# Shaping a minibinder against FliT

The starting design was an 89-residue helical minibinder, modelled lying across the helices of the flagellar protein FliT from Brevibacillus massiliensis.

Target sequence: MMETALEPLLERLLALTLDLEKCVNDPQEEPEEWVKIFEERQGVMDSISSMLANGEVLSEPLKHKYVEKAYHCDQKILPVLNRRKEELAAKIGQLNRRKTANLQYHGYGNFASYGAFFDQKN

Starting design: SEELEELEEEYERLMEEAEEEDDEEEKERIRIFYFFSLIEIALPLARKNPEKYIEIVRLAYEVFAASKGGGDAAAAAHKQFAKAIKALQ

Here is the predicted structure of the unmutated complex.
């Protein structure tokens, strides 16, 4: 049996995935705040991938204990992630529609609001 | 796939617009939206190949990380992700 540091990394992957689930289910957290967890998960996944490329073996017990659980957790995150993605899309679309409407509306009263655009009417 | 191509085109268009406005908050929203979209594509395919789950999700993270650096890096990472998706189908 090969002794490996792979299992601690898989355990950390699962722990970070569970942390992500908590974050996405917290209505007070914006998706921009999840980026730290994304970066930590990426680092762990990079380390796992490097170990596998160097000849470490992802055994069937490790797949069942950690990888399948992390995958299952990610599957539960998907519908919540999709809802938050729609919220992001609405913000992106609102900003673009606002800019387009302001440009099309150029020439009148929008200098009161639009003049404040460069000065920022607050 | 067509879905990935359309997604990349929309991402590039939105990022170009946000870059012209120097709107860092908007760029972050677009990056996260793009990343979520890649994950939504990747995870159902990984169900059939659980040993590939780590690699396909890692490649989606590579796209996300590369998107900070700008267009050419993101496009290269997207190409690698798309290649991996095709291999899973």
């Amino acid at each position: 049996m090969m002794e490996t540091a792979l299992e601690p990394l898989l355990e950390r992957l699962l722990a970070l995935t569970l942390d992500l689930e908590k974050c996405v289910n917290d209505p007070q957290e914006e998706p921009e705040e999840w980026v730290k967890i994304f970066e930590e998960r990426q680092g762990v996944m990079d380390s796992i991938s490097s170990m596998l490329a160097n000849g470490e073996v992802l055994s069937e017990p490790l797949k069942h204990k950690y990888v399948e659980k992390a995958y299952h957790c990610d599957q539960k995150i998907l519908p919540v992630l999709n809802r938050r993605k729609e919220e992001l899309a609405a913000k992106i679309g609102q900003l673009n529609r606002r800019k387009t409407a302001n440009l099309q509306y150029h020439g009148y009263g929008n200098f009161a609001s639009y003049g404040a655009f460069f000065d920022q009417k607050n | 796939s067509e879905e990935l191509e359309e997604l990349e085109e929309e991402y590039e268009r939105l990022m170009e617009e946000a870059e012209e406005e120097d709107d860092e908050e908007e760029k972050e929203r677009i990056r996260i939206f793009y990343f979520f979209s890649l994950i939504e594509i990747a995870l159902p395919l990984a169900r059939k190949n659980p040993e590939k789950y780590i690699e396909i999700v890692r490649l989606a993270y590579e796209v996300f990380a590369a998107s900070k650096g700008g267009g050419d890096a993101a496009a290269a990472a997207h190409k690698q992700f798309a290649k991996a998706i095709k291999a899973l189908q």

The binder's helix 2 ran along target residues Leu78, Leu81, Lys85, Leu88 and Ile92. Its helix 3 covered FliT's Phe38, Met45, Val67 and Tyr71, while helix 1 touched the edge of the site.

Every structure and outcome described here was a computational prediction, not an experimental measurement. Each mutant was built from, and compared with, the best design so far, called the incumbent.

## Helix 3 and its surroundings

The first mutant was Tyr53Phe. The binder's tyrosine had packed against target Val67, Ala70, Tyr71 and Asp74, hydrogen bonding to Asp74 and the Ala70 backbone. The mutant ranked about level, so the starting design remained the incumbent. Phenylalanine lost those hydrogen bonds but kept most of the packing and reached target Met45, suggesting that the hydroxyl was dispensable.

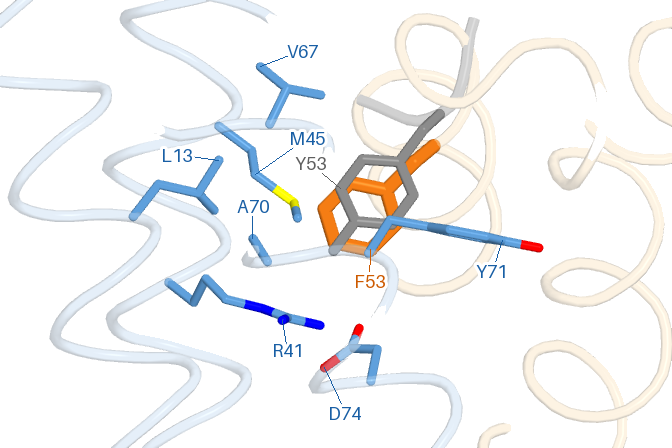
Tyr53Phe among target Met45, Val67, Ala70, Tyr71 and Asp74, with the old side chain gray, the new one orange and target residues blue. Throughout, dashed lines are the polar contacts of just the one model drawn; the description keeps to bonds found in a majority of the models.

Tyr53Leu replaced the same ring with a branched aliphatic group. The calculation strongly disfavored it. Leucine touched only target Ala70 and Tyr71, and probably could not fill the space that a flat ring had occupied.

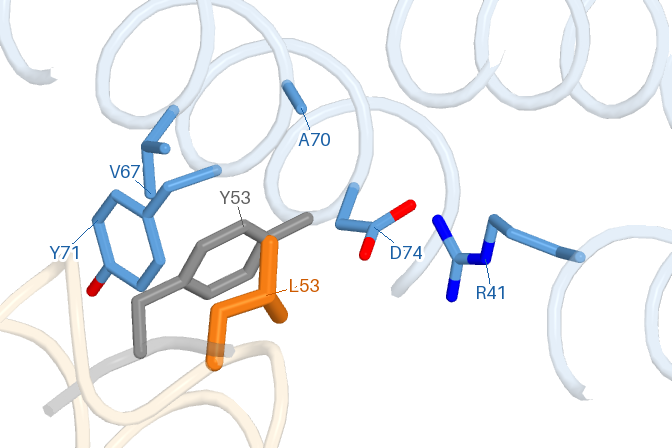
Tyr53Leu beside target Val67, Ala70, Tyr71 and Asp74.

On helix 1, Glu17Gln removed a charge that had only grazed target Asn96 and Lys99. The ranking hardly moved. Glutamine stayed just as distant, as might be expected at the rim of an interface.

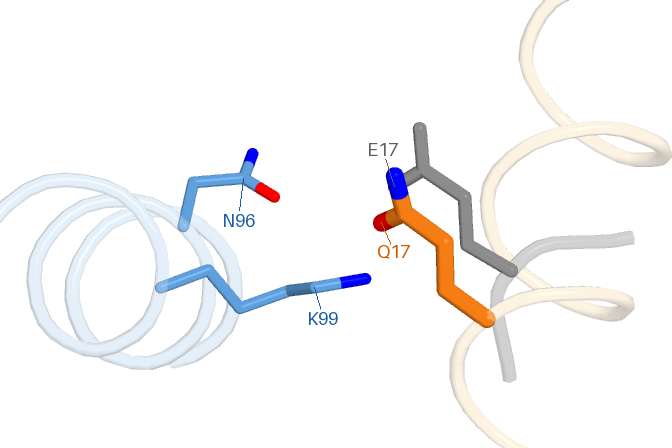
Glu17Gln near target Asn96 and Lys99.

Arg58His changed a helix 3 arginine that lay against target Met45 and formed a salt bridge with Asp46. This mutant ranked far worse. Histidine still touched both and hydrogen bonded to Asp46, but a short, mostly neutral side chain was apparently a poor substitute for the charge pair.

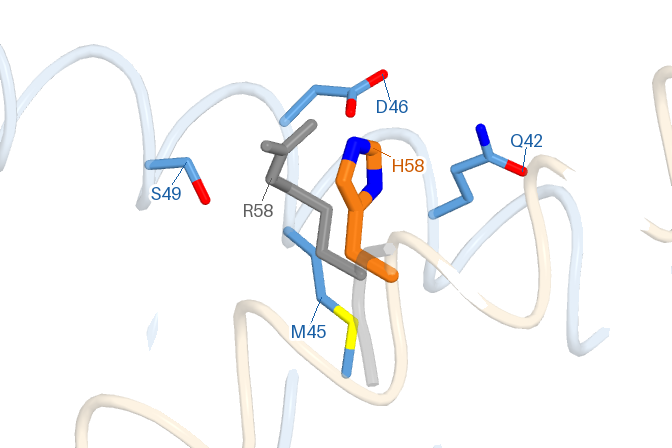
Arg58His with target Gln42, Met45, Asp46 and Ser49.

Tyr53His put a smaller, polar ring in place of the tyrosine spanning target Val67 to Asp74. It was heavily disfavored. Histidine kept a hydrogen bond to Asp74 but lost Val67. Taken with phenylalanine and leucine, this suggested that a large, hydrophobic ring mattered more than hydrogen bonding.

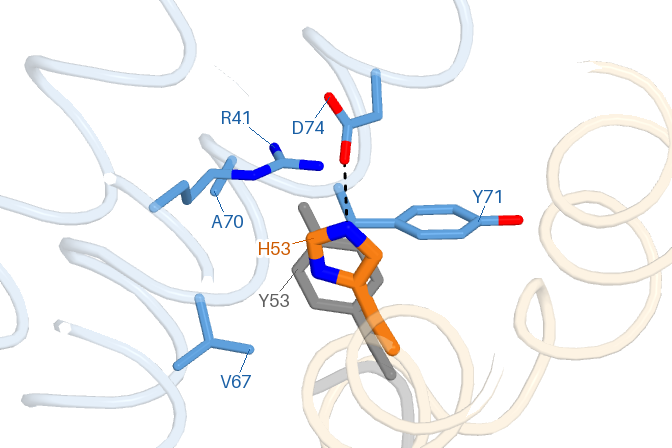
Tyr53His beside target Val67, Ala70, Tyr71 and Asp74.

Glu55Pro altered a residue that merely brushed target Ser49. The calculation was essentially indifferent. Proline made no lasting contact with FliT, and although it often strains a helix, the model tolerated it here.

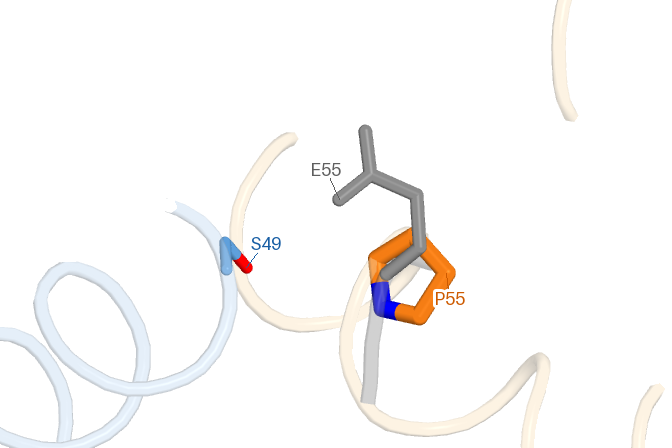
Glu55Pro near target Ser49.

Ile39Val/Glu51Asp/Arg58Phe/Tyr61Asn combined four swaps. Ile39 had skimmed target Leu78 and Leu81, Glu51 had touched Lys63, and Arg58 had paired with Asp46. Tyr61 had covered target Phe38, Arg41, Gln42 and Met45. The mutant ranked far worse and could not be placed reliably on FliT. Losing both a salt bridge and a broadly packed ring was a plausible cause, though no swap was isolated.

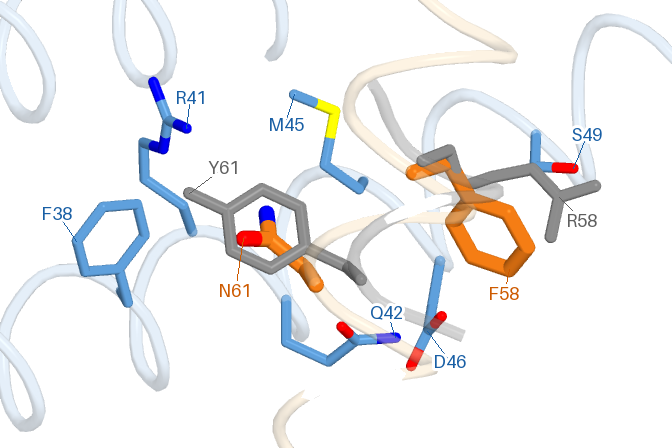
Arg58Phe and Tyr61Asn with target Phe38, Arg41, Gln42, Met45 and Asp46.

Arg58Tyr offered a large aromatic group in place of the arginine on target Met45 and Asp46. The result was a much worse ranking. Tyrosine touched target Gln42 and Asp46 but left Met45 and formed no salt bridge, so bulk did not appear to replace charge.

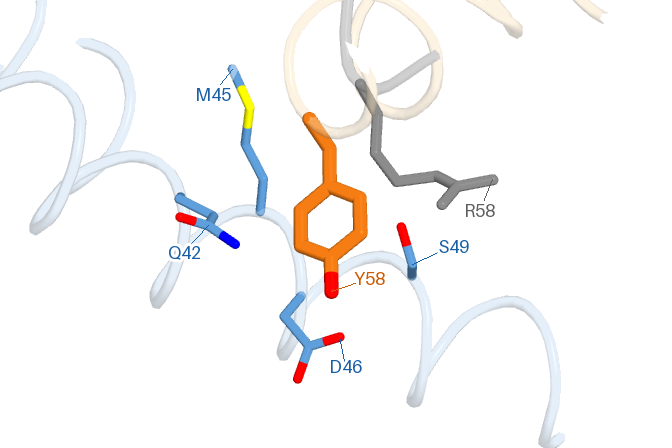
Arg58Tyr with target Gln42, Met45, Asp46 and Ser49.

## Along helix 2

Arg29Ala trimmed a long side chain that had rested on target Leu88, Lys91 and Ile92. The calculation favored this mutant, and it became the incumbent. Alanine retained only light contact around Ile92. Removing a positive charge beside FliT's Lys91 may have helped, as may alanine's preference for helices, but the contacts alone did not settle the reason.

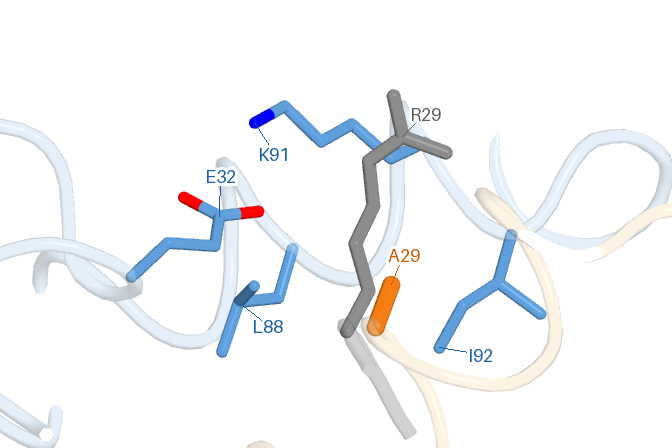
Arg29Ala near target Leu88, Lys91 and Ile92.

Next came Glu26Leu/Phe33Trp/Phe35Leu/Glu62Asn. In the incumbent, Glu26 had hardly reached target Ile92, Phe33 had lain on Lys85 and Leu88, and Phe35 had met Phe38. On helix 3, Glu62 had hydrogen bonded to target Gln42 while sitting near the like charge of Asp46.

This mutant ranked better and took over as incumbent. Leu26 packed on target Ile92 and Leu95, Trp33 extended to Ala89 and Ile92, and Leu35 added Val35. Asn62 kept the bond to target Gln42 without the charge conflict. Wider hydrophobic coverage and less repulsion could both have contributed, but the credit belonged to the set.

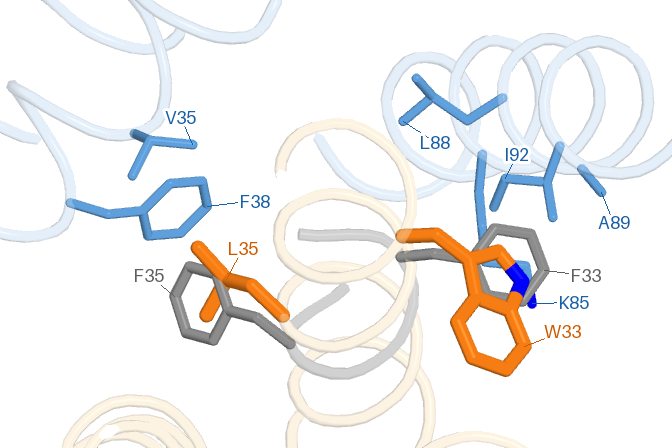
Phe33Trp and Phe35Leu against target Val35, Phe38, Lys85, Leu88, Ala89 and Ile92.

In Glu28His/Leu35Trp/Pro44Leu/Phe64Leu, the outgoing Glu28 had sat against target Glu32, and Leu35 against Val35 and Phe38. Pro44 had grazed target Tyr71, and Phe64 had touched Val35. The combination ranked worse. His28 gained a hydrogen bond to target Glu32 and Leu44 reached Leu78, but Trp35 lost Phe38 and Leu64 had no stable partner. The binder also shifted and gave up contacts with target Tyr71, which may have outweighed the local gains.

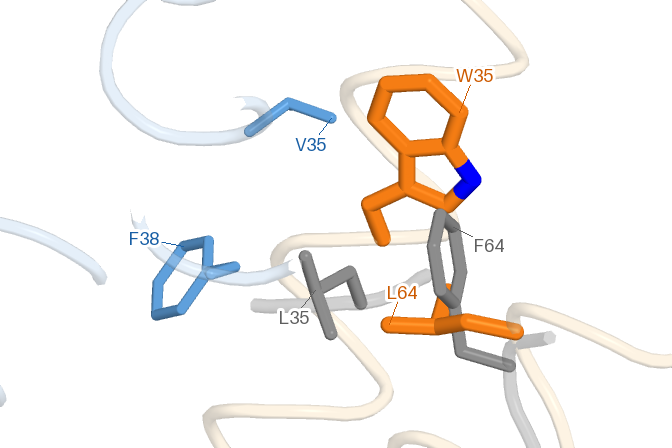
Leu35Trp and Phe64Leu near target Val35 and Phe38.

## Around FliT's Gln42 and Asp46, and out to the rim

Ala29Glu/Leu43Val/Glu51Asp/Arg58Leu spanned two helices. Ala29 had been near target Leu88 and Ile92, Leu43 on Tyr71, Asp74 and Leu78, and Glu51 on Lys63. Arg58 by now engaged target Gln42 and Ser49 as well as Met45 and Asp46. The calculation strongly disfavored the mutant. Glu29 and Asp51 formed salt bridges with target Lys91 and Lys63, respectively, but Val43 lost a backbone hydrogen bond to Tyr71 and Leu58 made no polar bonds. Given the earlier single swaps, losing Arg58 was the leading suspect.

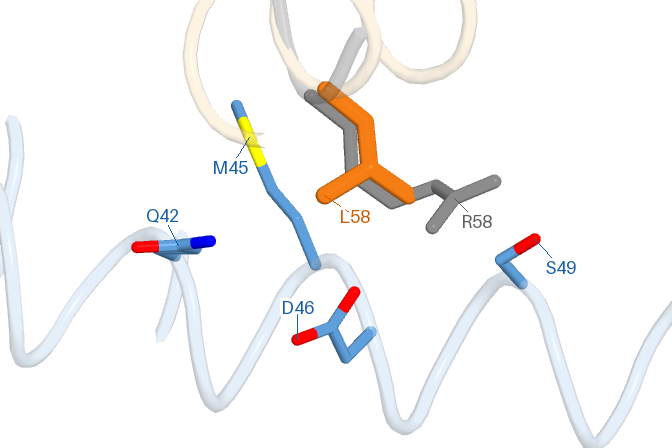
Arg58Leu with target Gln42, Met45, Asp46 and Ser49.

Phe36Glu/Tyr53Leu/Arg58Tyr/Asn62His replaced a phenylalanine nestled among target Trp34, Leu81, Lys85 and Leu88. It also changed the ring on target Tyr71, the partner of Asp46 and an amide bonded to Gln42. It ranked far worse, and no dependable binding arrangement emerged. Two of these swaps had already been costly alone, so the effect of putting a charge in the hydrophobic patch could not be separated out.

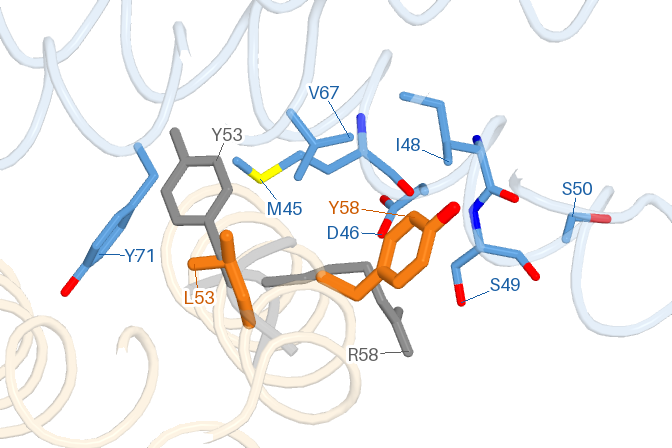
Arg58Tyr and Tyr53Leu, overlaid on the earlier design's pose, with target Met45, Asp46, Ser49, Val67 and Tyr71.

Asn62Tyr enlarged the residue that hydrogen bonded to target Gln42. The mutant was disfavored. Tyrosine made only glancing contact with Gln42, and probably offered nothing to repay the lost bond.

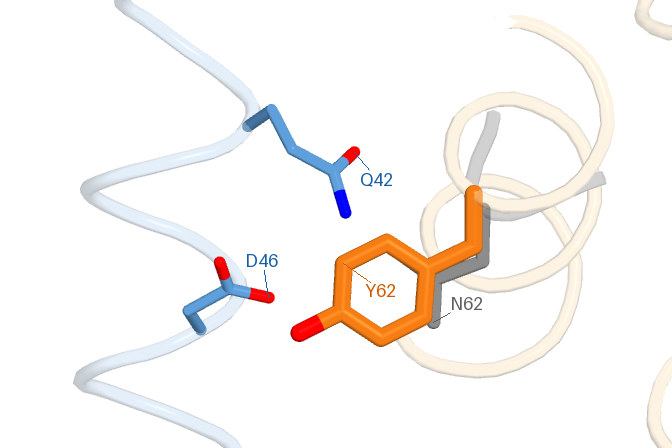
Asn62Tyr near target Gln42 and Asp46.

Back on helix 1, Glu21Gln neutralized a side chain just within reach of target Lys99. It ranked on a par with the incumbent, which was retained. Glutamine packed on Lys99 and hydrogen bonded to target Asn96, but such peripheral contacts seemed to be worth little.

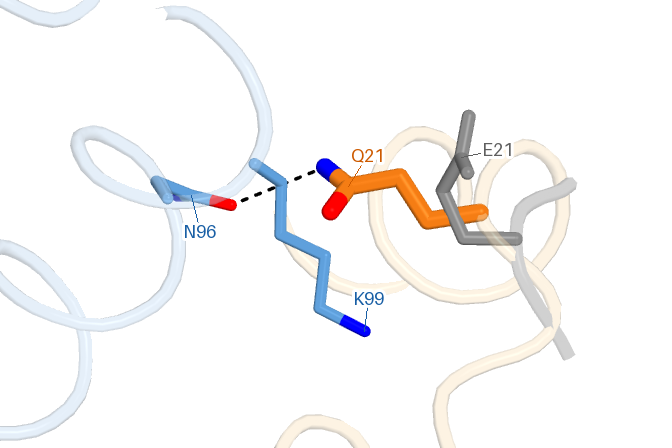
Glu21Gln near target Asn96 and Lys99.

Arg58Pro exchanged the arginine reaching target Gln42, Met45, Asp46 and Ser49 for a compact ring. The ranking became far worse. Proline kept the backbone hydrogen bond with Gln42 and the packing on Met45, but lost Asp46 and Ser49. The missing salt bridge again offered an explanation, perhaps compounded by helix strain.

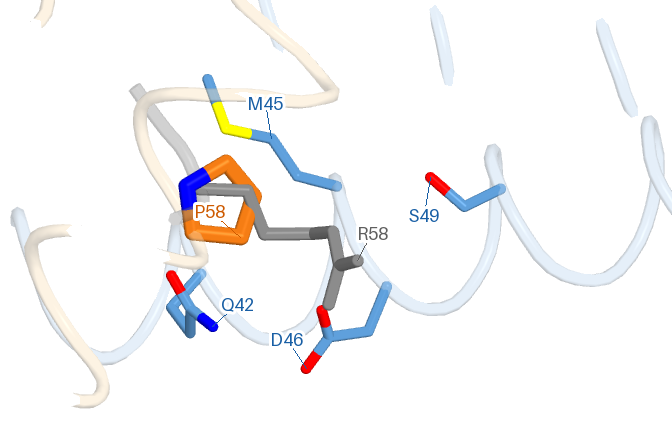
Arg58Pro with target Gln42, Met45, Asp46 and Ser49.

## Around FliT's Val67 and Tyr71

Ile54Tyr altered a residue seated among target Leu13, Met45, Ile48 and Val67. The calculation came out strongly against it. Tyrosine lost Leu13 while keeping the others, suggesting that its longer, rigid, polar-tipped side chain fitted this hydrophobic pocket poorly.

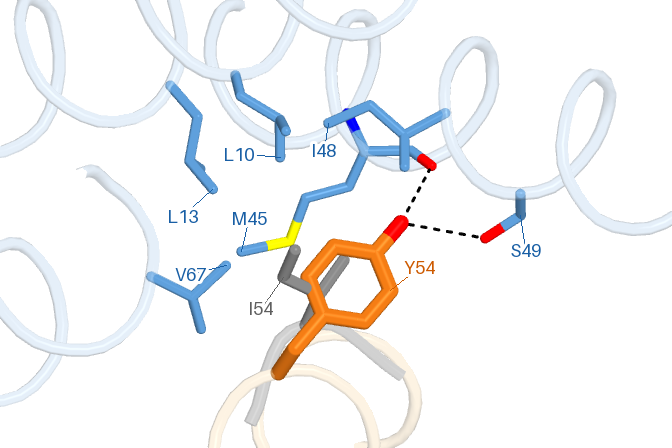
Ile54Tyr among target Leu13, Met45, Ile48 and Val67.

Glu17Tyr/Leu43Asn/Arg47Lys/Tyr61Leu followed. In the incumbent, Glu17 had formed a salt bridge with target Lys99, and Leu43 had covered Tyr71, Asp74 and Leu78. Arg47 had made a backbone hydrogen bond with target Tyr71, while Tyr61 had lain on Phe38, Glu39 and Gln42. This mutant ranked far worse. Lys47 preserved its bond, but Tyr17 merely packed on target Lys99, Asn43 kept only Leu78, and Leu61 lost Glu39. Thinner packing at binder positions 43 and 61 was a likely contributor, though neither was tested alone.

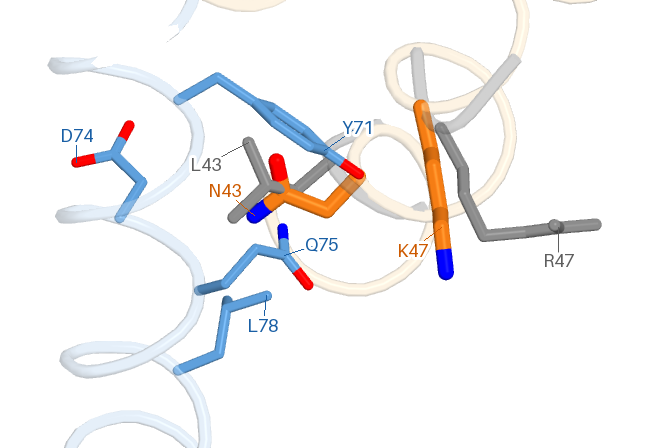
Leu43Asn and Arg47Lys with target Tyr71, Asp74, Gln75 and Leu78.

Glu51Tyr changed the residue resting on target Lys63. It was neither favored nor disfavored to any clear degree, and the incumbent stood. Tyrosine kept that contact and added a hydrogen bond to target Glu68, so this edge position appeared tolerant.

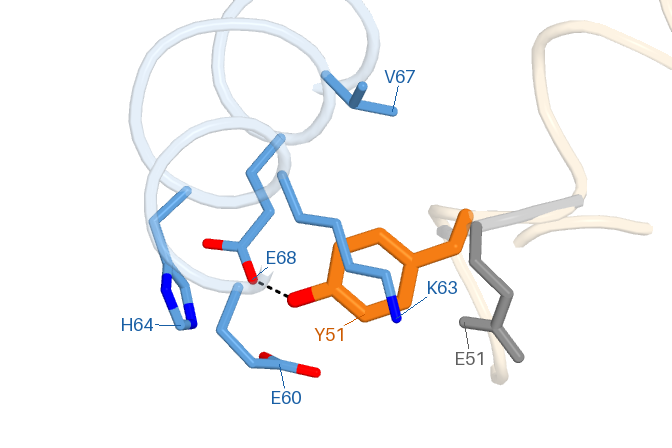
Glu51Tyr near target Lys63 and Glu68.

## What FliT wants from a binder

The best design carried Glu26Leu/Arg29Ala/Phe33Trp/Phe35Leu/Glu62Asn. It ranked far better than the start, with a confidently predicted interface.

Final design: SEELEELEEEYERLMEEAEEEDDEELKEAIRIWYLFSLIEIALPLARKNPEKYIEIVRLAYNVFAASKGGGDAAAAAHKQFAKAIKALQ

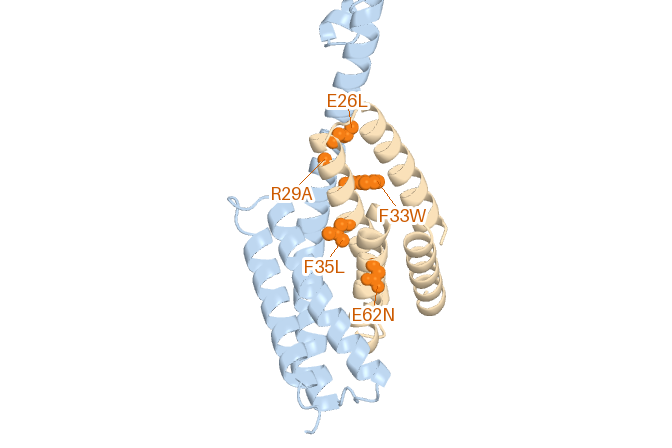
The final complex, with FliT pale blue, the binder pale orange and side chains that differ from the start as orange spheres.

The predictions favored three features on the binder's helix 3: a large hydrophobic ring at 53 against target Ala70 and Tyr71, isoleucine at 54 in the pocket by Leu13 and Val67, and arginine at 58 opposite Asp46. At binder position 62, a small polar group bonded to target Gln42 was preferred to tyrosine.

On helix 2, they favored alanine over arginine at 29. Leu26, Trp33 and Leu35 covered hydrophobic target surface, but were supported only as a group with Asn62. Keeping the binder's Phe36, Leu43 and Tyr61 also looked prudent, on evidence from combined swaps.

The swaps to avoid, by these calculations, were leucine or histidine at 53, tyrosine at 54, and any tested replacement of Arg58. Single swaps at binder positions 17, 21, 51 and 55 changed little, even when they added a hydrogen bond. The predictions favored preserving the central packing and the salt bridge to FliT's Asp46 over adding contacts at the rim.